# Exploring an antibody interface with an IPExxxVDY family protein

The target is an IPExxxVDY family protein from Bacteroidota, possibly a single domain of it.

Target sequence: MLITGLVSPLPAYRIAWRLNKTLSIRLVRKDDIQLQDKEAVASFPMFSCRQPITHTVYYLIGNRSEGSIYCTSLKMVDYIFLLKGTYYNDRPEDHRNIFRSLEEIQAVIPVAASSIKQKDLFQF

Starting antibody Fv, numbered sequentially along each chain: VH: QVQLQQPGAELVKPGASVKVSCKASGYTLTSYFIYWVKQRPGQGLEWIGRILPYDGSTNYNQKFKGKATLTVDKSSSTAYMQLSSLTSEDSAVYYCAIVDEALFMTLDYWGQGTSVTVSS VL: DIVMTQSQKFMSTSVGDRVSVTCKASQNVREFLAWYQQKPGQSPKALIYSADSRASGVPDRFTGSGSGTDFTLTISNVQSEDLAEYFCQQGNSIRFTFGAGTKLELK

Predicted complex (target, then binder):
């Protein structure tokens, strides 16, 4: 899988809308991801889109929810863009360069999957 | 090794234009924004603008719109900043720099700077 | 634009001392705060990123702290090579802004 961190002050639906338009995909809001954070359960927004033609699934995950962080290895990141499938095998930087050109996105953080300590966070 | 090479000095007359080069090596030019920063003696650092070599997209500090124009030539791995209608207030050291995105919007690699002197 | 204020233009210190350089942002910049060192005739050098993380090759005597609007660079056990100017910079916006700098001098 290919993991990209996005830094943006905009709300999740605005980012999803921009990515849908720019990538010609259909990210749709799904059930929030639940994570146990001490004595409470935190909920994080998640959008996904399946692209059967390219054998690819796109995910957009909110990394922040009311003081909780979904992936603590990426604490400065507001959204996690996750790509599963074959699209990223040949041209891993293409979508990242597209994101860099968007005014809504302040920074684009390439993330190696091996650098994430919380291995189970992306097993969905 | 990432390197950004700039000419050391430019002497120019008021009202003219100057084009400062920034030649990049040791990394993939298209993957990083190139930032331009102005430094006048005693006045610290001012961000001028940035350019993404991938598609040539730019963002300018409003103060420098109409003064500075950023371009890139991918075939020579060189970024350019043109300063127009020069006045004595444009006399400064100008740096090109790149952000390492892993360092979260921090300018990690700097050119040596180009000293532009506007003199009548 | 986000204004970065370094209230001390000059600071005097002695070798072995502990000195703190302060930086205040006009609005919340979260942890998007960098510190730079610049010696005469040289380009700026990144010391601290993300408010508290040392850049590669930076000695442990340099520490950054703070978040939001109030930030501090602390140099413990000051060395003679630490004579330089220190700038803060916010990166919470693509429109980077810098503090005016603090020049560290030996007594």
């Amino acid at each position: 899988m290919l993991i990209t961190g996005l830094v943006s002050p905009l709300p999740a639906y605005r980012i999803a809308w921009r990515l849908n338009k720019t990538l010609s995909i259909r990210l749709v809001r799904k059930d929030d991801i639940q994570l146990q954070d001490k004595e409470a359960v935190a909920s994080f927004p998640m959008f996904s889109c399946r692209q059967p033609i390219t054998h690819t699934v796109y995910y957009l995950i909110g990394n922040r929810s009311e003081g909780s962080i979904y992936c603590t290895s990426l604490k400065m990141v507001d959204y996690i863009f996750l790509l599963k499938g074959t699209y990223y095998n040949d041209r891993p930087e293409d979508h990242r360069n597209i994101f860099r050109s968007l005014e809504e996105i302040q920074a684009v953080i390439p993330v190696a999957a091996s650098s994430i300590k919380q291995k189970d966070l992306f097993q969905f | 090794q990432v390197q950004l090479q700039q000419p050391g000095a430019e002497l120019v007359k008021p009202g003219a234009s100057v084009k400062v080069s920034c030649k990049a090596s040791g990394y993939t030019l298209t993957s990083y924004f190139i930032y331009w920063v102005k430094q006048r003696p005693g006045q610290g650092l001012e961000w001028i603008g940035r350019i993404l070599p991938y598609d040539g997209s730019t963002n300018y500090n409003q103060k420098f719109k109409g003064k500075a124009t950023l371009t890139v030539d991918k075939s020579s791995s060189t970024a350019y900043m043109q300063l127009s209608s020069l006045t004595s207030e444009d006399s400064a050291v100008y740096y090109c720099a790149i952000v390492d995105e892993a360092l979260f919007m921090t300018l990690d690699y700097w050119g040596q700077g180009t000293s532009v002197t506007v003199s009548s | 634009d986000i204004v970065m204020t370094q209230s001390q233009k000059f600071m005097s210190t002695s070798v072995g001392d502990r000195v703190s350089v302060t930086c205040k942002a006009s609005q919340n910049v979260r942890e998007f705060l960098a510190w730079y060192q610049q010696k005469p005739g040289q380009s700026p050098k990144a010391l601290i990123y993300s408010a508290d993380s040392r850049a590669s090759g930076v000695p442990d005597r340099f520490t950054g702290s703070g978040s939001g609007t109030d930030f501090t660079l602390t140099i413990s056990n000051v060395q003679s090579e630490d004579l330089a100017e220190y700038f803060c910079q916010q990166g919470n916006s693509i429109r980077f802004t810098f503090g005016a700098g603090t020049k560290l001098e030996l007594k």

All structures and binding effects here are computed predictions, not laboratory measurements.

## The CDR3 loops and their surroundings

Would heavy-chain Glu101Lys/light-chain Asn92Ile make a stronger or weaker candidate? Glu101 forms a salt bridge with target Arg100 and rests against target Val108, while Asn92 has a backbone hydrogen bond with target Gln106.

Prediction: Weaker, it seems, so the starting antibody remains the current lead. The mutant cannot be placed reliably on the target. Lysine probably turns attraction to Arg100 into repulsion, though the light-chain swap may contribute.

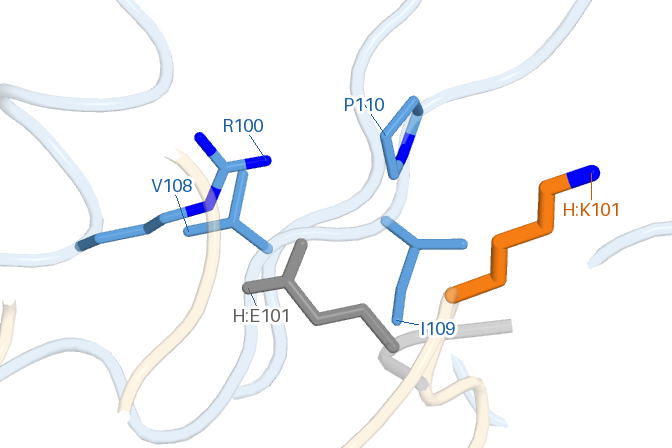
Heavy-chain Glu101Lys is overlaid on the starting pose near target Arg100 and Val108, with the old side chain gray, the new orange and the target blue. These views use one predicted model apiece and draw its polar contacts as dashes; only those that persist from model to model count as bonds in the text.

Does heavy-chain Asp55Leu/Met105Ser strengthen or weaken the complex? Asp55 only grazes target Ser101, and Met105 lies against target Ala107.

Prediction: It weakens it greatly, and no dependable binding arrangement emerges. Small, polar serine may leave bare a surface that methionine covers, but the two swaps cannot be separated.

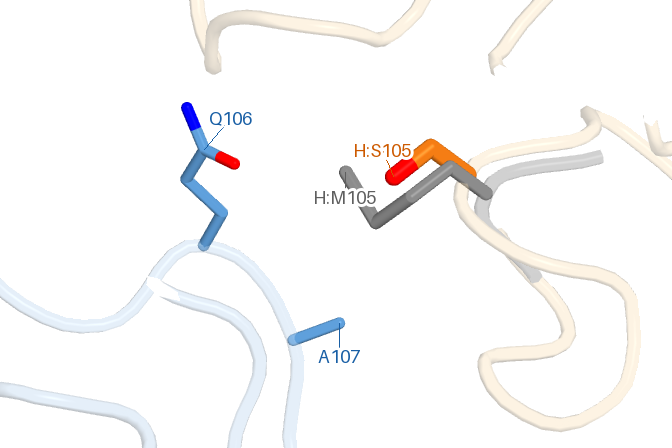
Heavy-chain Met105Ser appears beside target Gln106 and Ala107.

Suppose a colleague asks whether heavy-chain Glu101Asp/Ala102Tyr binds better or worse than the current lead: what would you say? In CDR-H3, Glu101 meets target Arg100 and Val108, while Ala102 has no consistent partner.

Prediction: It binds more strongly and becomes the current lead. Asp101 keeps both contacts. Tyr102 settles against target Ile109 and Pro110 and hydrogen-bonds to the proline's backbone, plausibly because tyrosine combines a broad ring with polar groups. Heavy-chain Phe104 also gains target Val7 and light-chain Ser50 gains target Met76, while heavy-chain Met105 leaves target Ala107.

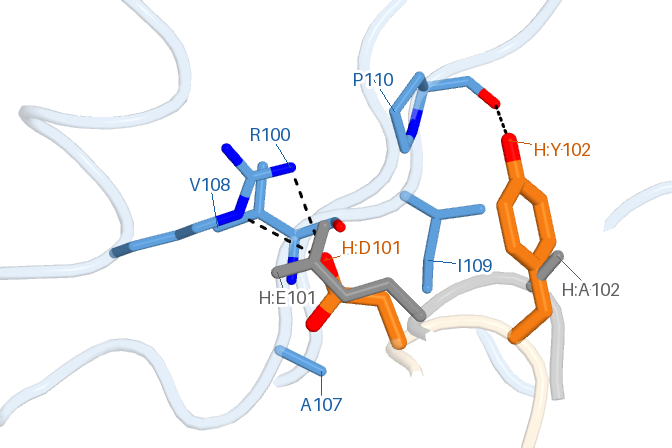
Heavy-chain Glu101Asp/Ala102Tyr is shown with target Arg100, Val108, Ile109 and Pro110.

Up, down or flat: where does binding go after heavy-chain Asp55Gln/light-chain Asn92Tyr? Asp55 brushes target Ser101 from CDR-H2, and Asn92 makes its backbone hydrogen bond with target Gln106 from CDR-L3.

Prediction: Down. Tyr92 preserves the bond, and Gln55 merely skims target Ile98 and Ser101. Light-chain Arg30 now presses against target Arg64, so crowding of positive charges may be the cost.

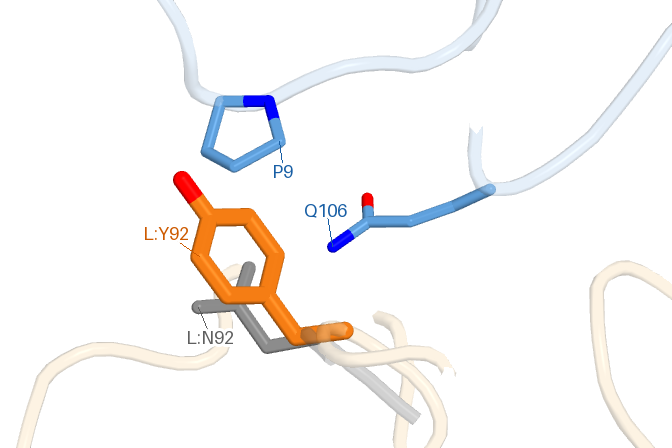
Light-chain Asn92Tyr is drawn with target Pro9 and Gln106.

Would light-chain Gly91Asp/Asn92Asp make binding worse or better? Gly91 has no lasting target contact, and its neighbour Asn92 bonds with target Gln106.

Prediction: Much worse, with no trustworthy pose. Adjacent carboxylates may repel each other and resist burial, and losing glycine could restrict the loop's shape.

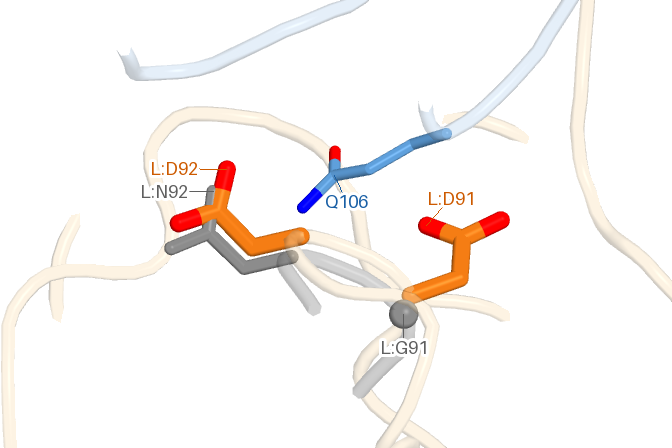
Light-chain Gly91Asp/Asn92Asp is overlaid on the current lead's pose near target Gln106.

Would light-chain Ser50Val/Asn92Asp count as affinity maturation? Ser50, in CDR-L2, touches target Met76, while Asn92 bonds with target Gln106.

Prediction: No, modelled affinity falls. Both contacts survive, but light-chain Ile94 loses target Gln106, and heavy-chain Asp101 shifts its packing from target Val108 to Pro110. The antibody may sit less snugly along this target strand.

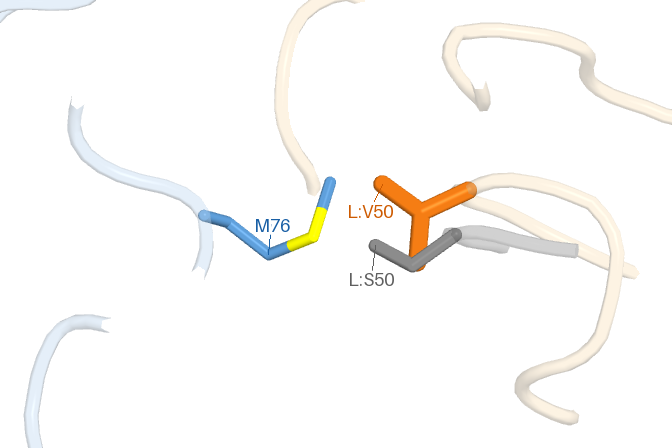
Light-chain Ser50Val appears next to target Met76.

## Around target Arg100

Is heavy-chain Asp55Val/Asp101Trp a stronger or weaker candidate? Asp55 lightly touches target Ser101, while Asp101 pairs with target Arg100 and contacts target Val108.

Prediction: Far weaker, it seems, and its position on the target is uncertain. The salt bridge is removed and branched valine might distort CDR-H2, but this pair alone cannot show which matters.

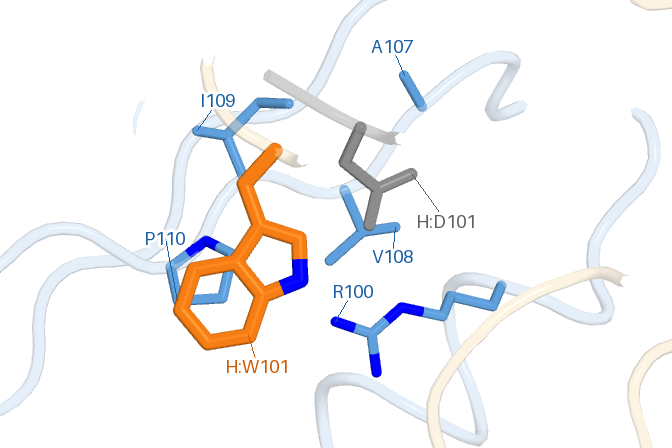
Heavy-chain Asp101Trp is shown with target Arg100, Val108 and Pro110.

Does heavy-chain Ser31Asn/Asp101Trp strengthen or weaken the complex? Ser31, in CDR-H1, has a backbone hydrogen bond with target Arg100, which is also Asp101's salt-bridge partner.

Prediction: It strengthens it, and this mutant becomes the current lead. Asn31 contacts target Glu93 and hydrogen-bonds to target Asn97. Trp101 spreads across target Glu93, Arg100 and Pro110, while heavy-chain Leu52 loses target Ser101. Broad ring packing can apparently stand in for the charge pair. Since the previous mutant also carries tryptophan, the difference lies in its companions: Val55 may hurt, Asn31 may help, or both.

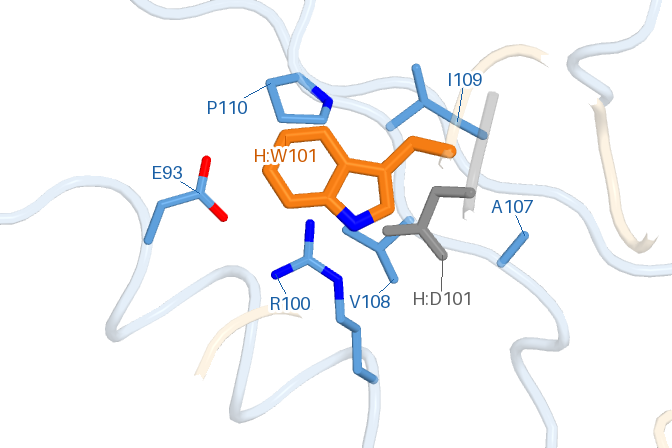
Heavy-chain Asp101Trp is shown with target Glu93, Arg100 and Pro110.

How would you advise a colleague comparing heavy-chain Asn31Arg/Arg50Pro with the current lead? Asn31 engages target Glu93 and Asn97, and Arg50 just reaches target Arg100 and Gln106.

Prediction: Expect much poorer binding. No reliable pose emerges. Proline may disrupt the strand leading into CDR-H2, and arginine may be too long to reproduce asparagine's hydrogen bond.

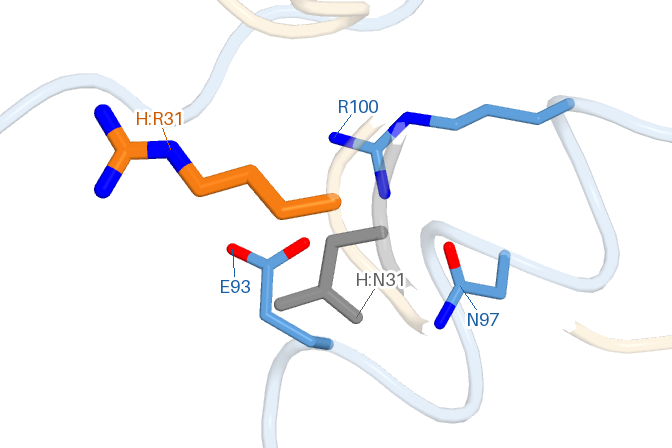
Heavy-chain Asn31Arg is overlaid on the current lead's pose near target Glu93, Asn97 and Arg100.

## The surface around target Met76 and Asp78

Does binding go up, go down or stay flat with heavy-chain Thr30Ser/Phe104Leu? Thr30 grazes target Asn97, and Phe104 nestles among target Val7, Met76, Val77 and Ile109.

Prediction: Down. Ser30 still grazes Asn97, but Leu104 holds only Met76 and Ile109, and light-chain Ser50 loses Met76. Leucine seems too small for this hydrophobic patch, and a new hydrogen bond from heavy-chain Asn59 to target Glu103 does not compensate.

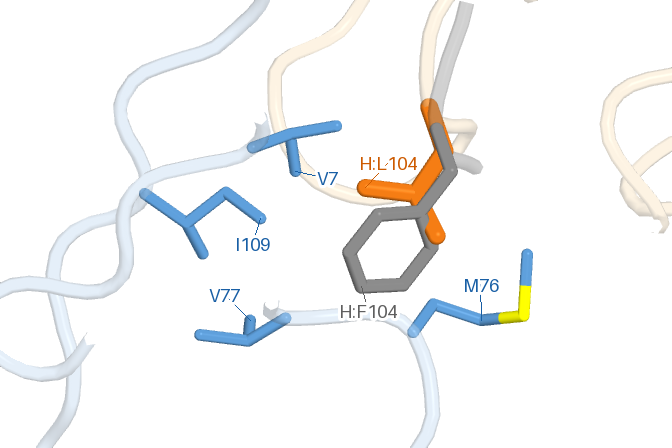
Heavy-chain Phe104Leu is drawn with target Val7, Met76, Val77 and Ile109.

Would heavy-chain Tyr102Ile/light-chain Arg30Lys make binding worse or better? Tyr102 covers target Ile109 and Pro110 and bonds to the latter's backbone. Arg30 forms a salt bridge with target Asp78, close to target Arg64.

Prediction: Much worse, without a credible pose. Isoleucine lacks tyrosine's ring and hydroxyl, while lysine keeps the charge but changes its reach and geometry. Either could explain the loss.

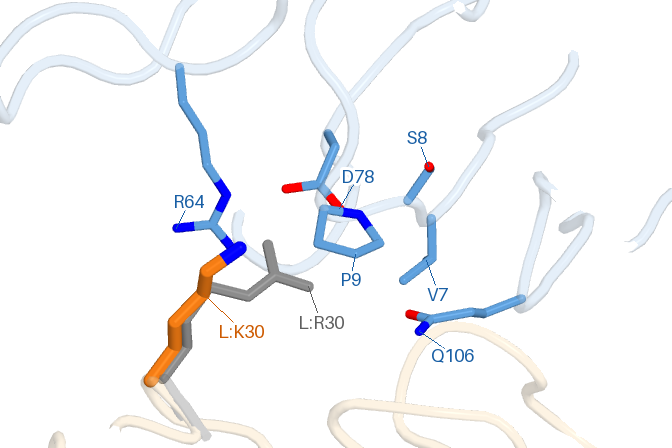
Light-chain Arg30Lys is overlaid on the current lead's pose near target Arg64 and Asp78.

Would heavy-chain Leu52Pro/Phe104Met mature affinity? Leu52 leans on target Arg100, and Phe104 occupies the patch around target Met76.

Prediction: No, expected affinity drops sharply, and the binding arrangement is unresolved. Flexible methionine may be a poor substitute for a flat ring, and proline could bend CDR-H2.

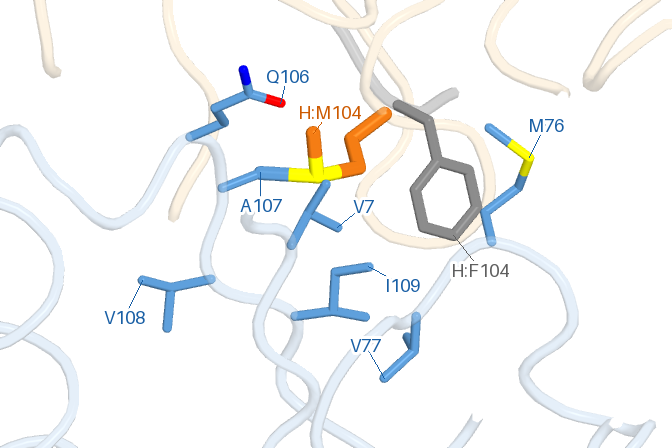
Heavy-chain Phe104Met appears with target Val7, Met76, Val77 and Ile109.

Would heavy-chain Ser57Asp/light-chain Phe32Ala be a stronger or weaker candidate? Ser57 skims target Ser101, while Phe32, in CDR-L1, lies against target Val7 and Met76.

Prediction: Far weaker, it seems, with no dependable placement. Alanine probably uncovers part of the hydrophobic patch, although the added charge in CDR-H2 may also matter.

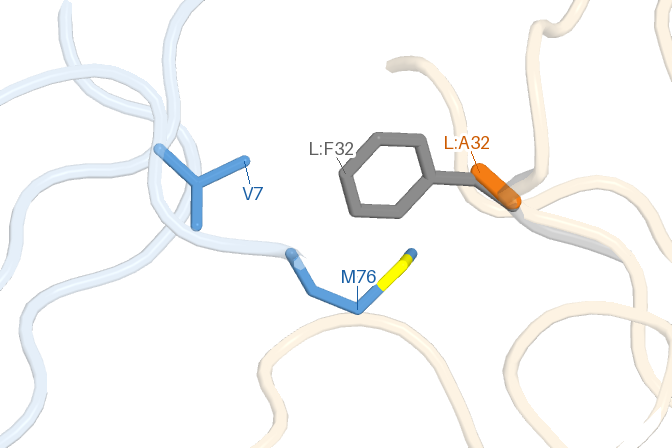
Light-chain Phe32Ala is overlaid on the current lead's pose beside target Val7 and Met76.

Does heavy-chain Ser57Thr/Phe104Tyr strengthen or weaken the complex? Ser57 has only a glancing contact with target Ser101, and Phe104 touches target Val7, Met76, Val77 and Ile109.

Prediction: It strengthens it, making this mutant the current lead. Tyr104 retains all those partners, and Thr57 now rests against Ser101. Threonine's extra methyl may fill a small gap while the ring preserves the hydrophobic fit, but neither swap is tested alone.

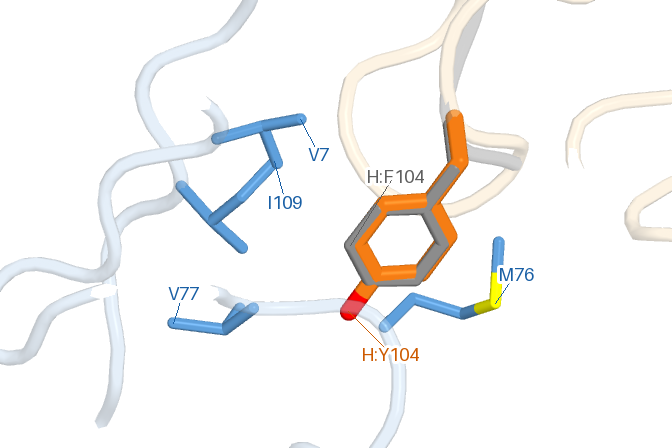
Heavy-chain Phe104Tyr is shown with target Val7, Met76, Val77 and Ile109.

## The light-chain loops near target Gln106 and Asp78

A colleague wonders whether light-chain Ser93Arg/Ile94Arg binds better or worse than the current lead: what is your view? Ser93 brushes target Gln106, and Ile94 sits against it.

Prediction: It binds far more poorly. Arg93 still only brushes Gln106, while Arg94 trades that packing for a salt bridge with target Glu103. Heavy-chain Asn31 gains a backbone hydrogen bond with target Arg100, but heavy-chain Tyr104 loses target Val77. The new polar contacts apparently cannot repay the lost packing and the cost of adjacent positive charges.

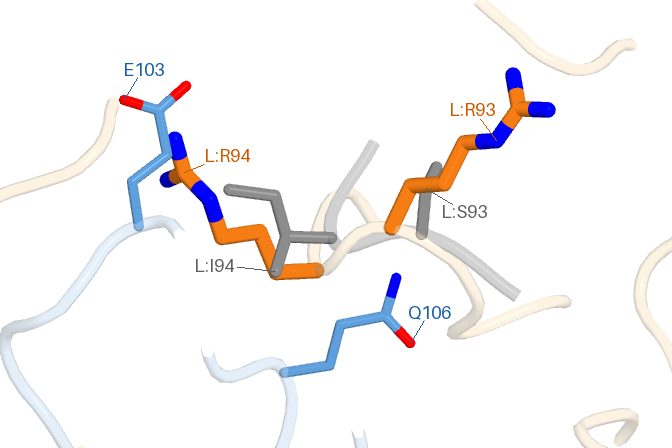
Light-chain Ser93Arg/Ile94Arg is drawn with target Glu103 and Gln106.

Up, down or flat: what follows heavy-chain Trp101Asp/light-chain Arg30Gln? In the current lead, Trp101 covers target Arg100 and Pro110, and Arg30 pairs with target Asp78.

Prediction: Down, a long way, with no reliable pose. Aspartate is tolerated at position 101 in an earlier lead, which casts suspicion on losing the light-chain salt bridge. Removing tryptophan's broad surface could contribute too.

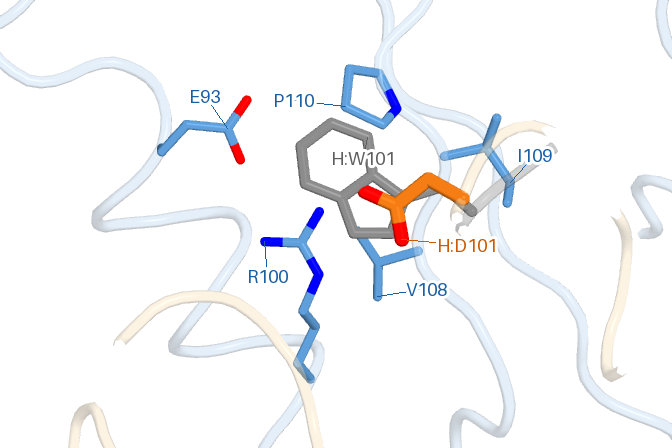
Heavy-chain Trp101Asp is overlaid on the current lead's pose near target Glu93, Arg100 and Pro110.

Would light-chain Arg30Tyr/Ile94Pro make binding worse or better? Arg30 lies near target Arg64 and bridges to target Asp78, while Ile94 contacts target Gln106.

Prediction: Much worse, and the mutant's placement is uncertain. Tyrosine removes a possible repulsion but also the salt bridge, and proline may reshape CDR-L3.

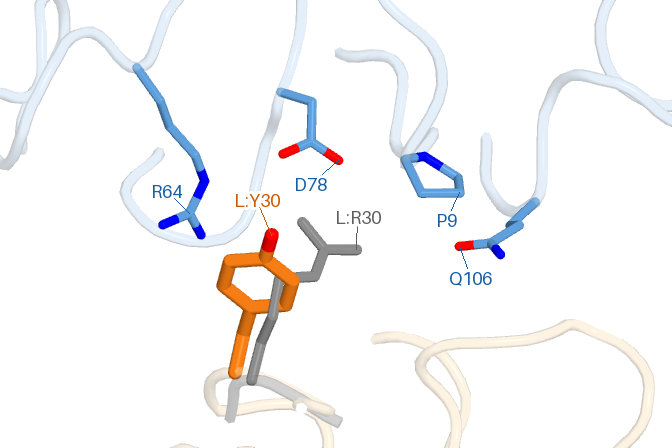
Light-chain Arg30Tyr is overlaid on the current lead's pose near target Arg64, Asp78 and Gln106.

## The whole interface

The best design carries heavy-chain Ser31Asn/Ser57Thr/Glu101Trp/Ala102Tyr/Phe104Tyr and an unchanged light chain. It is predicted to bind far better than the starting antibody, with moderate confidence in the modelled interface.

Final sequence: VH: QVQLQQPGAELVKPGASVKVSCKASGYTLTNYFIYWVKQRPGQGLEWIGRILPYDGTTNYNQKFKGKATLTVDKSSSTAYMQLSSLTSEDSAVYYCAIVDWYLYMTLDYWGQGTSVTVSS VL: DIVMTQSQKFMSTSVGDRVSVTCKASQNVREFLAWYQQKPGQSPKALIYSADSRASGVPDRFTGSGSGTDFTLTISNVQSEDLAEYFCQQGNSIRFTFGAGTKLELK

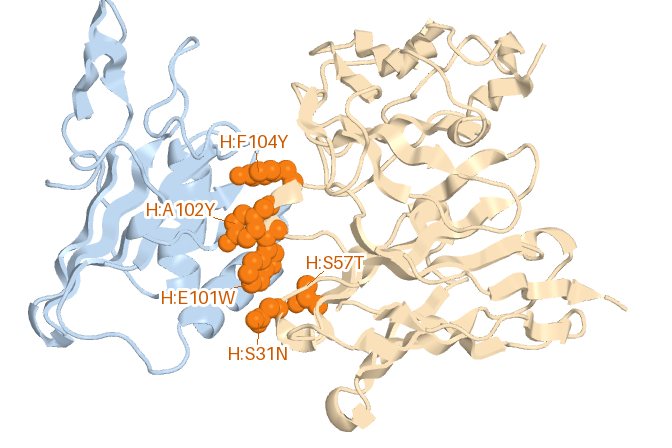
The final complex shows the target in pale blue, the antibody in pale orange and the side chains that differ from the start as orange spheres.

The predictions favor an aromatic heavy-chain CDR3: Trp101 against target Arg100 and Pro110, Tyr102 along target Ile109 and Pro110, and Tyr104 on the patch formed by target Val7, Met76, Val77 and Ile109. Light-chain Phe32 adds another ring to that patch. Along the target's helix, they favor compact polar side chains at heavy-chain Asn31 and Thr57, alongside packing from heavy-chain Phe33, Leu52 and Tyr54.

On the light chain, they favor keeping Arg30 for target Asp78, and Asn92 and hydrophobic Ile94 for target Gln106. They disfavor mutants that remove interface rings, introduce prolines in or beside the loops, put adjacent like charges in CDR-L3 or replace heavy-chain Asp55, whose faint contact does not explain that pattern. Because every swap comes with a partner, these preferences are firmest for the combinations modelled.